A nanobody against a tail fiber assembly protein from Enterobacteriaceae

Target sequence: MVNIKNFTPGNPKTPEQLELANKHRVLFLFSEDGQEWYEAQKQFAADTIKFSYDSDGVIRSISRDVSALWPVNMSVAEVADTTANREWISAAAGGLMVRTL

Starting nanobody sequence: QVQLVESGGGLVQAGGSLRLSCAASGFTYGIPYMYWYRQAPGKEREWVAAISPYGGNPRYADSVKGRFTISRDNAKNTVYLQMNSLKPEDTAVYYCNVREPSLTGIQEQYWGQGTQVTVSA

The two are predicted to dock like this:
């Protein structure tokens, strides 16, 4: 169960990231423990529900496709795709930005 | 203005190949994830493939794995879909889709006009 905390915009850290930022204007997000968002996506399972949540714990985006999330000032977690988990995520969500289940 | 222009569609016999292109322009921030979707007559639009800004970790729907290859050229802001071993059930309008990131967390979603692919038996 992946739960990665507090992604924020940040400066490129590797030569590849620097080229993407400078030549192609790609934006990067980094978690509080230093993980880059596009690379961090590889940790999530294909068949789980992914969601972003803010500092108050409010769910802001939900998707089975982790690449659909753009978690500025948010954390990202996953849960098994079960009826129970779909129900509590829907009940806990407020002001959804992305909805793909 | 953000624009996505698909090209490369056409009529091909089963077992044949086509290469689709999607040229992107007008974005403020780079090429994020780029997606291919398709829609057959009377059916809902379905996801086909996706590719990251790095070009790594391409993803495919099960129905096209091993036959289709997604790639991108960041210098040209263009994504490609190489379609091999085409089947009549691949007949559809193919759409390019992009979600542009922002510093605020809002993503704007953009669609191209589509390109027709017709696979004859």
């Amino acid at each position: 169960m992946v739960n990665i905390k507090n992604f924020t915009p940040g400066n490129p850290k590797t030569p590849e990231q620097l080229e993407l930022a400078n030549k192609h204007r790609v934006l990067f997000l980094f978690s509080e423990d230093g993980q880059e968002w596009y690379e961090a996506q590889k940790q999530f399972a294909a068949d789980t529900i992914k969601f972003s949540y803010d500092s108050d714990g409010v769910i802001r985006s939900i998707s089975r496709d982790v690449s659909a999330l753009w978690p500025v000032n948010m954390s990202v977690a996953e849960v098994a795709d079960t009826t129970a988990n779909r129900e509590w995520i829907s009940a806990a969500a407020g002001g959804l930005m992305v909805r793909t289940l | 203005q953000v624009q996505l222009v698909e090209s490369g569609g056409g009529l091909v016999q089963a077992g044949g190949s086509l290469r689709l292109s999607c040229a992107a322009s007008g974005f403020t921030y780079g090429i994020p994830y780029m997606y291919w979707y398709r829609q057959a007559p009377g059916k809902e639009r379905e996801w086909v493939a996706a590719i990251s800004p790095y070009g790594g970790n391409p993803r495919y729907a099960d129905s096209v794995k091993g036959r289709f290859t997604i790639s991108r050229d960041n210098a040209k802001n263009t994504v490609y879909l190489q379609m091999n071993s085409l089947k009549p059930e691949d007949t559809a309008v193919y759409y390019c889709n992009v979600r542009e990131p922002s510093l605020t967390g809002i993503q704007e979603q953009y669609w191209g006009q589509g390109t027709q692919v017709t696979v004859s038996a």

The site combined helical target residues (L20, H24, Y38, Q41, S67, A68) with loop residues (R25, L27, D65, W70). The nanobody's CDR1 backbone hydrogen-bonded to target H24 and R25, CDR2 lay against L20 and Y38, and CDR3 met P9, L27 and W70. Residues are numbered sequentially along each chain, not by an antibody scheme.

Each structure and reported effect rests on computational prediction rather than measurement. Every variant changed one nanobody residue in the reference, meaning the best design up to that point.

1. L103Y, in CDR3, left predicted binding essentially unchanged, and the reference stood. Leucine had packed against target P9 and L27. Tyrosine kept both contacts and also reached target L29, so there appeared to be room for a ring but little to gain from one.

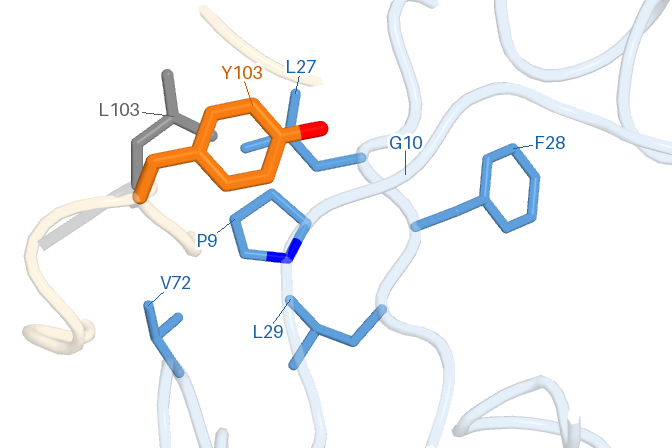
L103Y near target P9, L27 and L29, with the old side chain gray, the new one orange and target residues blue. Each close-up shows one of several predicted models, with close polar atoms joined by dashes; only those that persist from model to model count as bonds in the text.

2. Q107F, also in CDR3, greatly reduced predicted binding and was dropped. Glutamine had rested on target W70 and hydrogen-bonded to the backbone of A68. The variant could not be placed with confidence, but phenylalanine cannot form that bond, which may explain the loss.

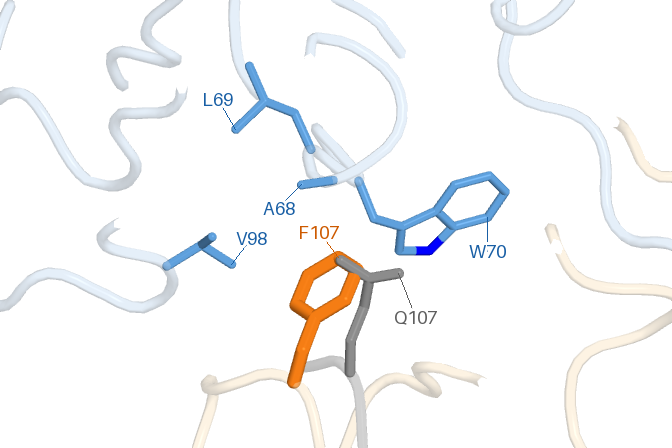
Q107F near target A68 and W70, with the variant laid onto the earlier design's pose.

3. With G30Y, in CDR1, the nanobody was predicted to bind more weakly, and the change was discarded. Glycine had made backbone-to-backbone hydrogen bonds with target H24 and R25. No reliable pose emerged for tyrosine; so close an approach between main chains plausibly left little space for a side chain.

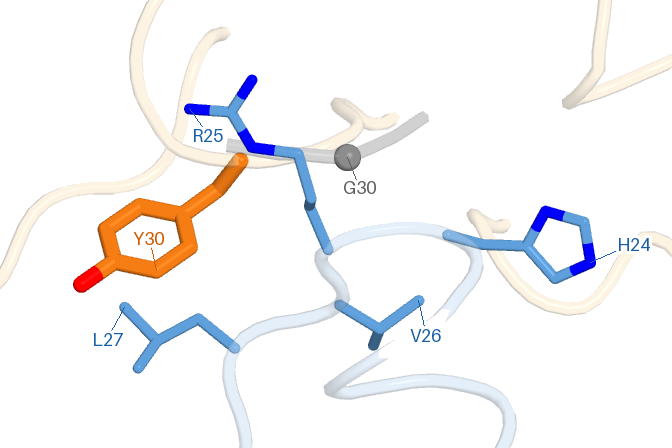
G30Y beside target residues H24 to L27.

4. G30V also reduced predicted binding, so glycine stayed. Valine packed against target H24 and V26 and kept the backbone bond to R25, on which binder Y29 now rested. However, the bond to H24 disappeared, as did those from binder F27 and T28 to R25. The added packing apparently did not repay the disrupted hydrogen bonds.

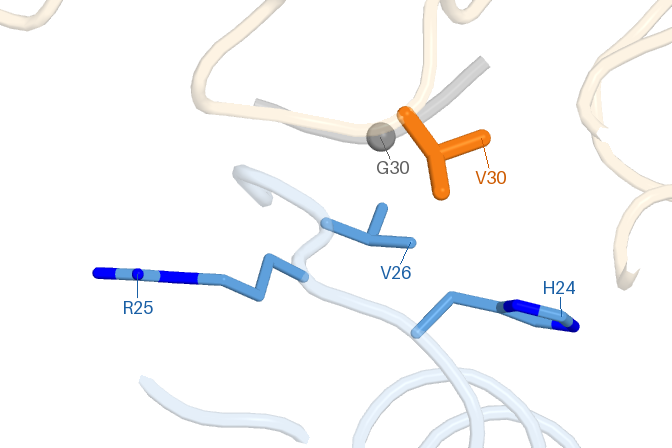
G30V with target H24, R25 and V26.

5. N97T, at the base of CDR3, improved predicted binding and became the reference. Neither asparagine nor threonine touched the target steadily, although binder P53 gained contact with target V26. Threonine favors strand conformations and may have supported the loop, but the contacts did not establish a cause.

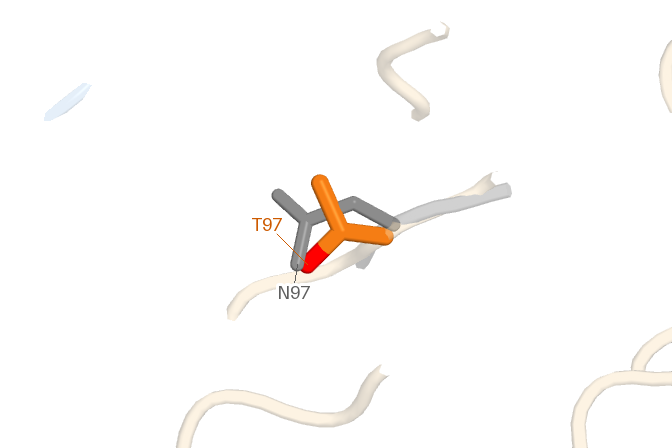
N97T, with no target residue close enough to be drawn.

6. The L103M variant was predicted to bind more weakly and was set aside. Methionine packed against target P9 and L27 just as leucine had, so the contacts offered no explanation. Since tyrosine was tolerated, methionine's greater flexibility was a more likely liability than its length.

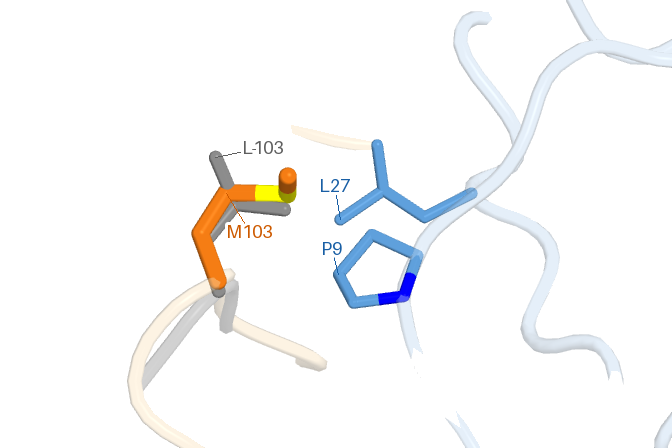
L103M against target P9 and L27.

7. Predicted binding fell sharply with P32E, in CDR1, and proline was retained. Its ring had lain against target Y38, whereas the glutamate variant had no dependable pose. The change both freed the backbone and introduced a charge beside an aromatic surface, and either could have been costly.

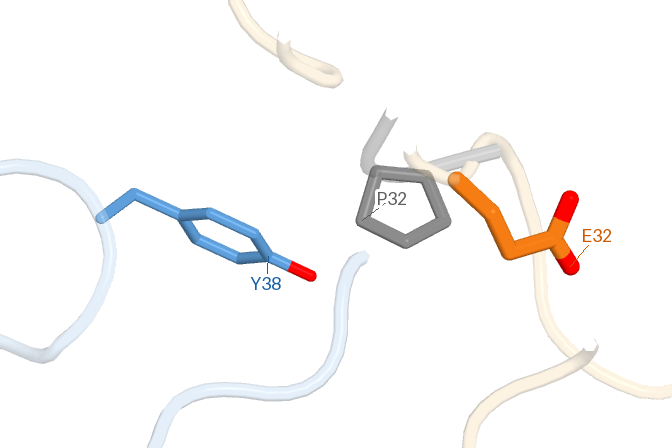
P32E beside target Y38.

8. G105L, in CDR3, gave much weaker predicted binding and was rejected. Glycine had only grazed target W70, V72 and M97; leucine packed against R60 and M74 instead. Elsewhere, binder F27 lost its bond to target R25, and binder Y33 lost both its bond and its packing with Q41. The added bulk seemed to unsettle the wider interface.

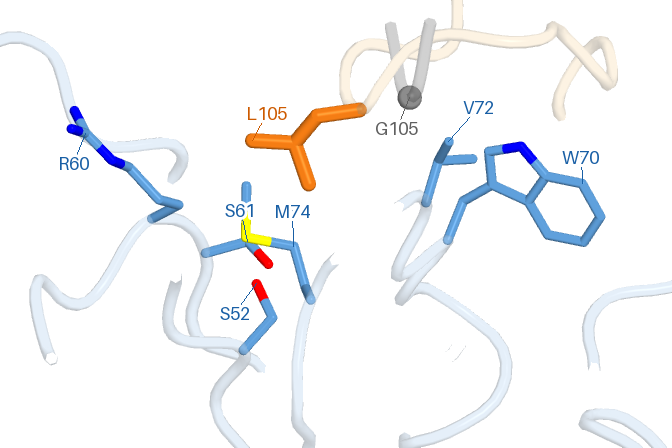
G105L among target R60, W70, V72 and M74.

9. With G55K, in CDR2, the nanobody was predicted to bind more tightly, and this variant became the reference. Glycine had made no steady contact, and lysine merely brushed target E16. Nearby acidic residues might have suited a positive charge, or replacing glycine might have steadied the loop; so faint a contact could not settle the matter.

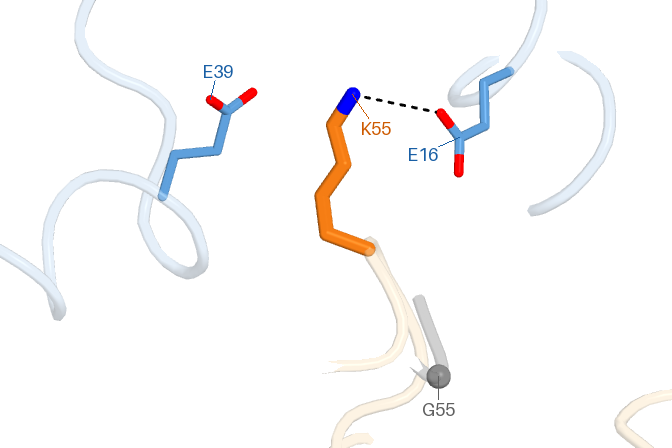
G55K near target E16 and E39, with the old binder laid onto the new pose.

10. Y33R, in CDR1, reduced predicted binding and was not kept. Tyrosine had packed against target Y38 and S67 and hydrogen-bonded to Q41. Arginine gave up Y38 and Q41 for a salt bridge with D65 and a hydrogen bond to S67. Meanwhile, binder R59 lost its bond to S67, binder Y35 lost its bond to that residue's backbone, and R99 of the binder neared R99 of the target. The new charge probably competed for partners already engaged while sacrificing aromatic packing.

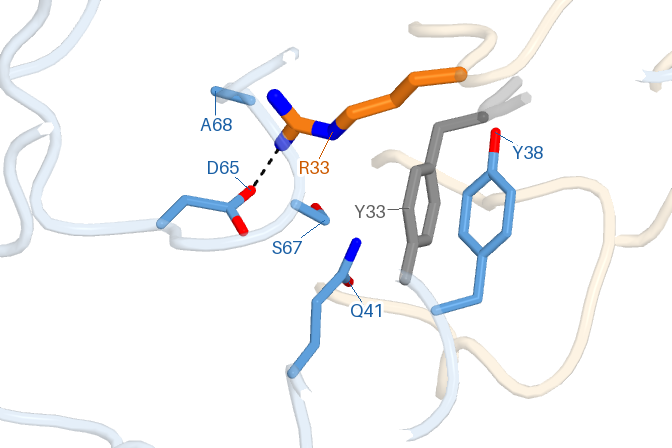
Y33R among target Y38, Q41, D65 and S67.

11. Predicted binding was reduced by P101G, in CDR3, so the reference stood. Proline had packed against target L27 and W70, which glycine scarcely reached. Binder S52 gained contact with target Y38, but binder Y54 left E39 and framework N74 lost its bond to H24. Lost nonpolar surface and a looser loop were both plausible causes.

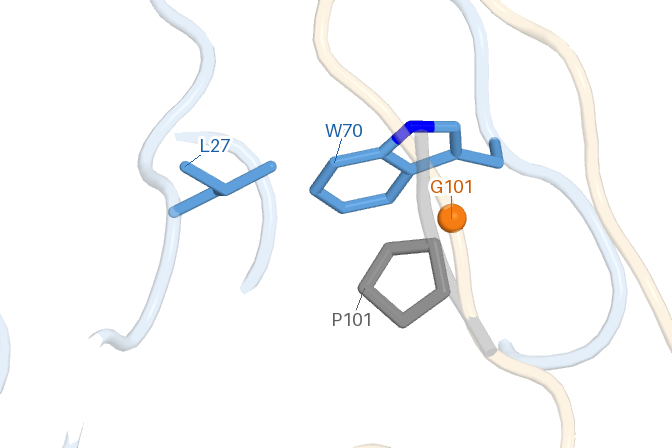
P101G near target L27 and W70.

12. The P53F variant, changed in CDR2, was predicted to bind more tightly and replaced the reference. Proline had contacted target V26 and Y38; phenylalanine kept V26 and exchanged Y38 for L20. Binder N74 lost contact with target H24, binder Y35 lost its bond to the S67 backbone, and binder K55 approached the like-charged K42. A large ring against two aliphatic side chains apparently outweighed these costs.

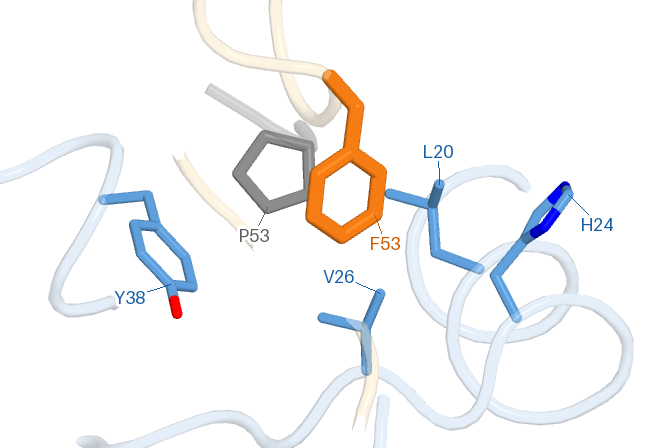
P53F among target L20, H24, V26 and Y38.

13. P32L greatly reduced predicted binding and was discarded. Leucine still packed against target Y38, but binder F53 lost contact with V26. Because both a charged and a nonpolar replacement fared badly, proline's compact shape or backbone restraint probably mattered more than hydrophobicity alone.

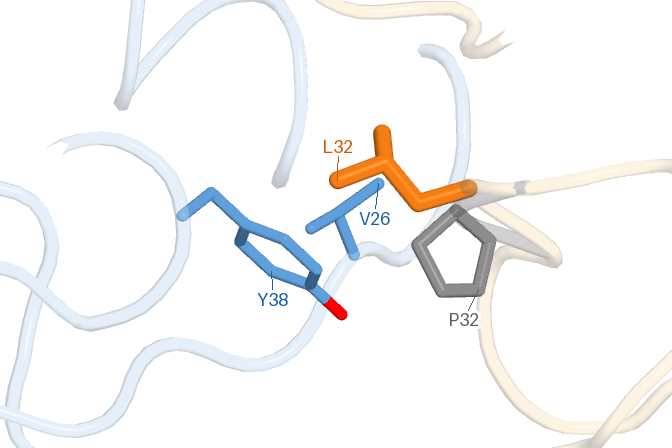
P32L near target V26 and Y38.

14. With P101F, the nanobody was predicted to bind far more weakly, and proline again stayed. Phenylalanine preserved the contact with target W70, and binder W47 reached target L101, but binder Q107 no longer packed on W70. Taken with the glycine variant, this suggested a need for a small, rigid residue that left room for its neighbors.

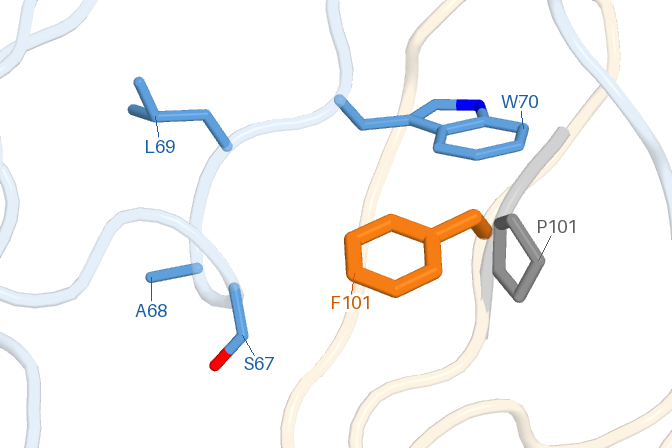
P101F beside target A68, L69 and W70.

15. Y33F made no appreciable difference to predicted binding and was not adopted. Phenylalanine retained the packing against target Y38 and S67 while losing the hydrogen bond to Q41. Together with the arginine result, this implied that the ring mattered more than the hydroxyl.

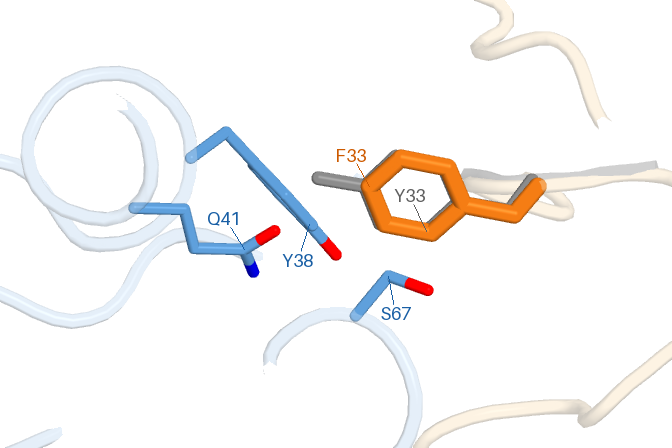
Y33F with target Y38, Q41 and S67.

16. Predicted binding was about the same after K55P, and lysine was retained. In this reference, lysine formed a salt bridge with target E39 but also lay near the positive K42; proline made no steady contact. Attraction and repulsion may have cancelled, and the earlier gain may have come from replacing a flexible glycine.

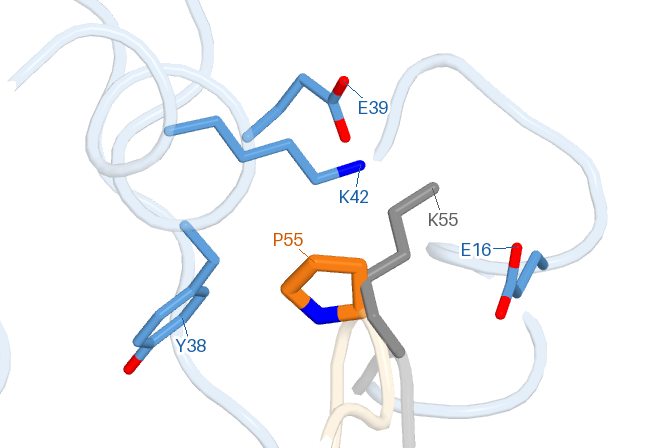
K55P near target E16, E39 and K42.

The best design overall carried N97T, G55K and P53F. It had a confidently modelled interface and was predicted to bind far more tightly than the starting nanobody.

Final sequence: QVQLVESGGGLVQAGGSLRLSCAASGFTYGIPYMYWYRQAPGKEREWVAAISFYKGNPRYADSVKGRFTISRDNAKNTVYLQMNSLKPEDTAVYYCTVREPSLTGIQEQYWGQGTQVTVSA

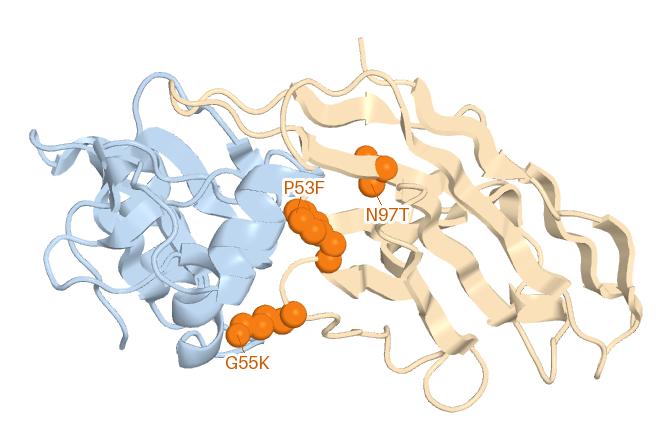
The final complex, with the target pale blue, the binder pale orange and side chains that differ from the start as orange spheres.

For this target, the predictions favored a close backbone fit along its H24 and R25, with glycine at binder position 30. They favored aromatic rings at binder 53, against target L20 and V26, and at binder 33, against Y38 and S67. Proline was preferred at binder 32 and 101, facing Y38 and W70, and glutamine at 107, where it could bond to the A68 backbone. Leucine or tyrosine served at binder 103, lysine or proline at 55, and threonine at 97, away from the target. The computed results argued against bulk at binder 30 and 105, replacing the prolines at 32 and 101, phenylalanine at 107, methionine at 103, and an arginine at 33 reaching for a target aspartate that binder R59 already engaged.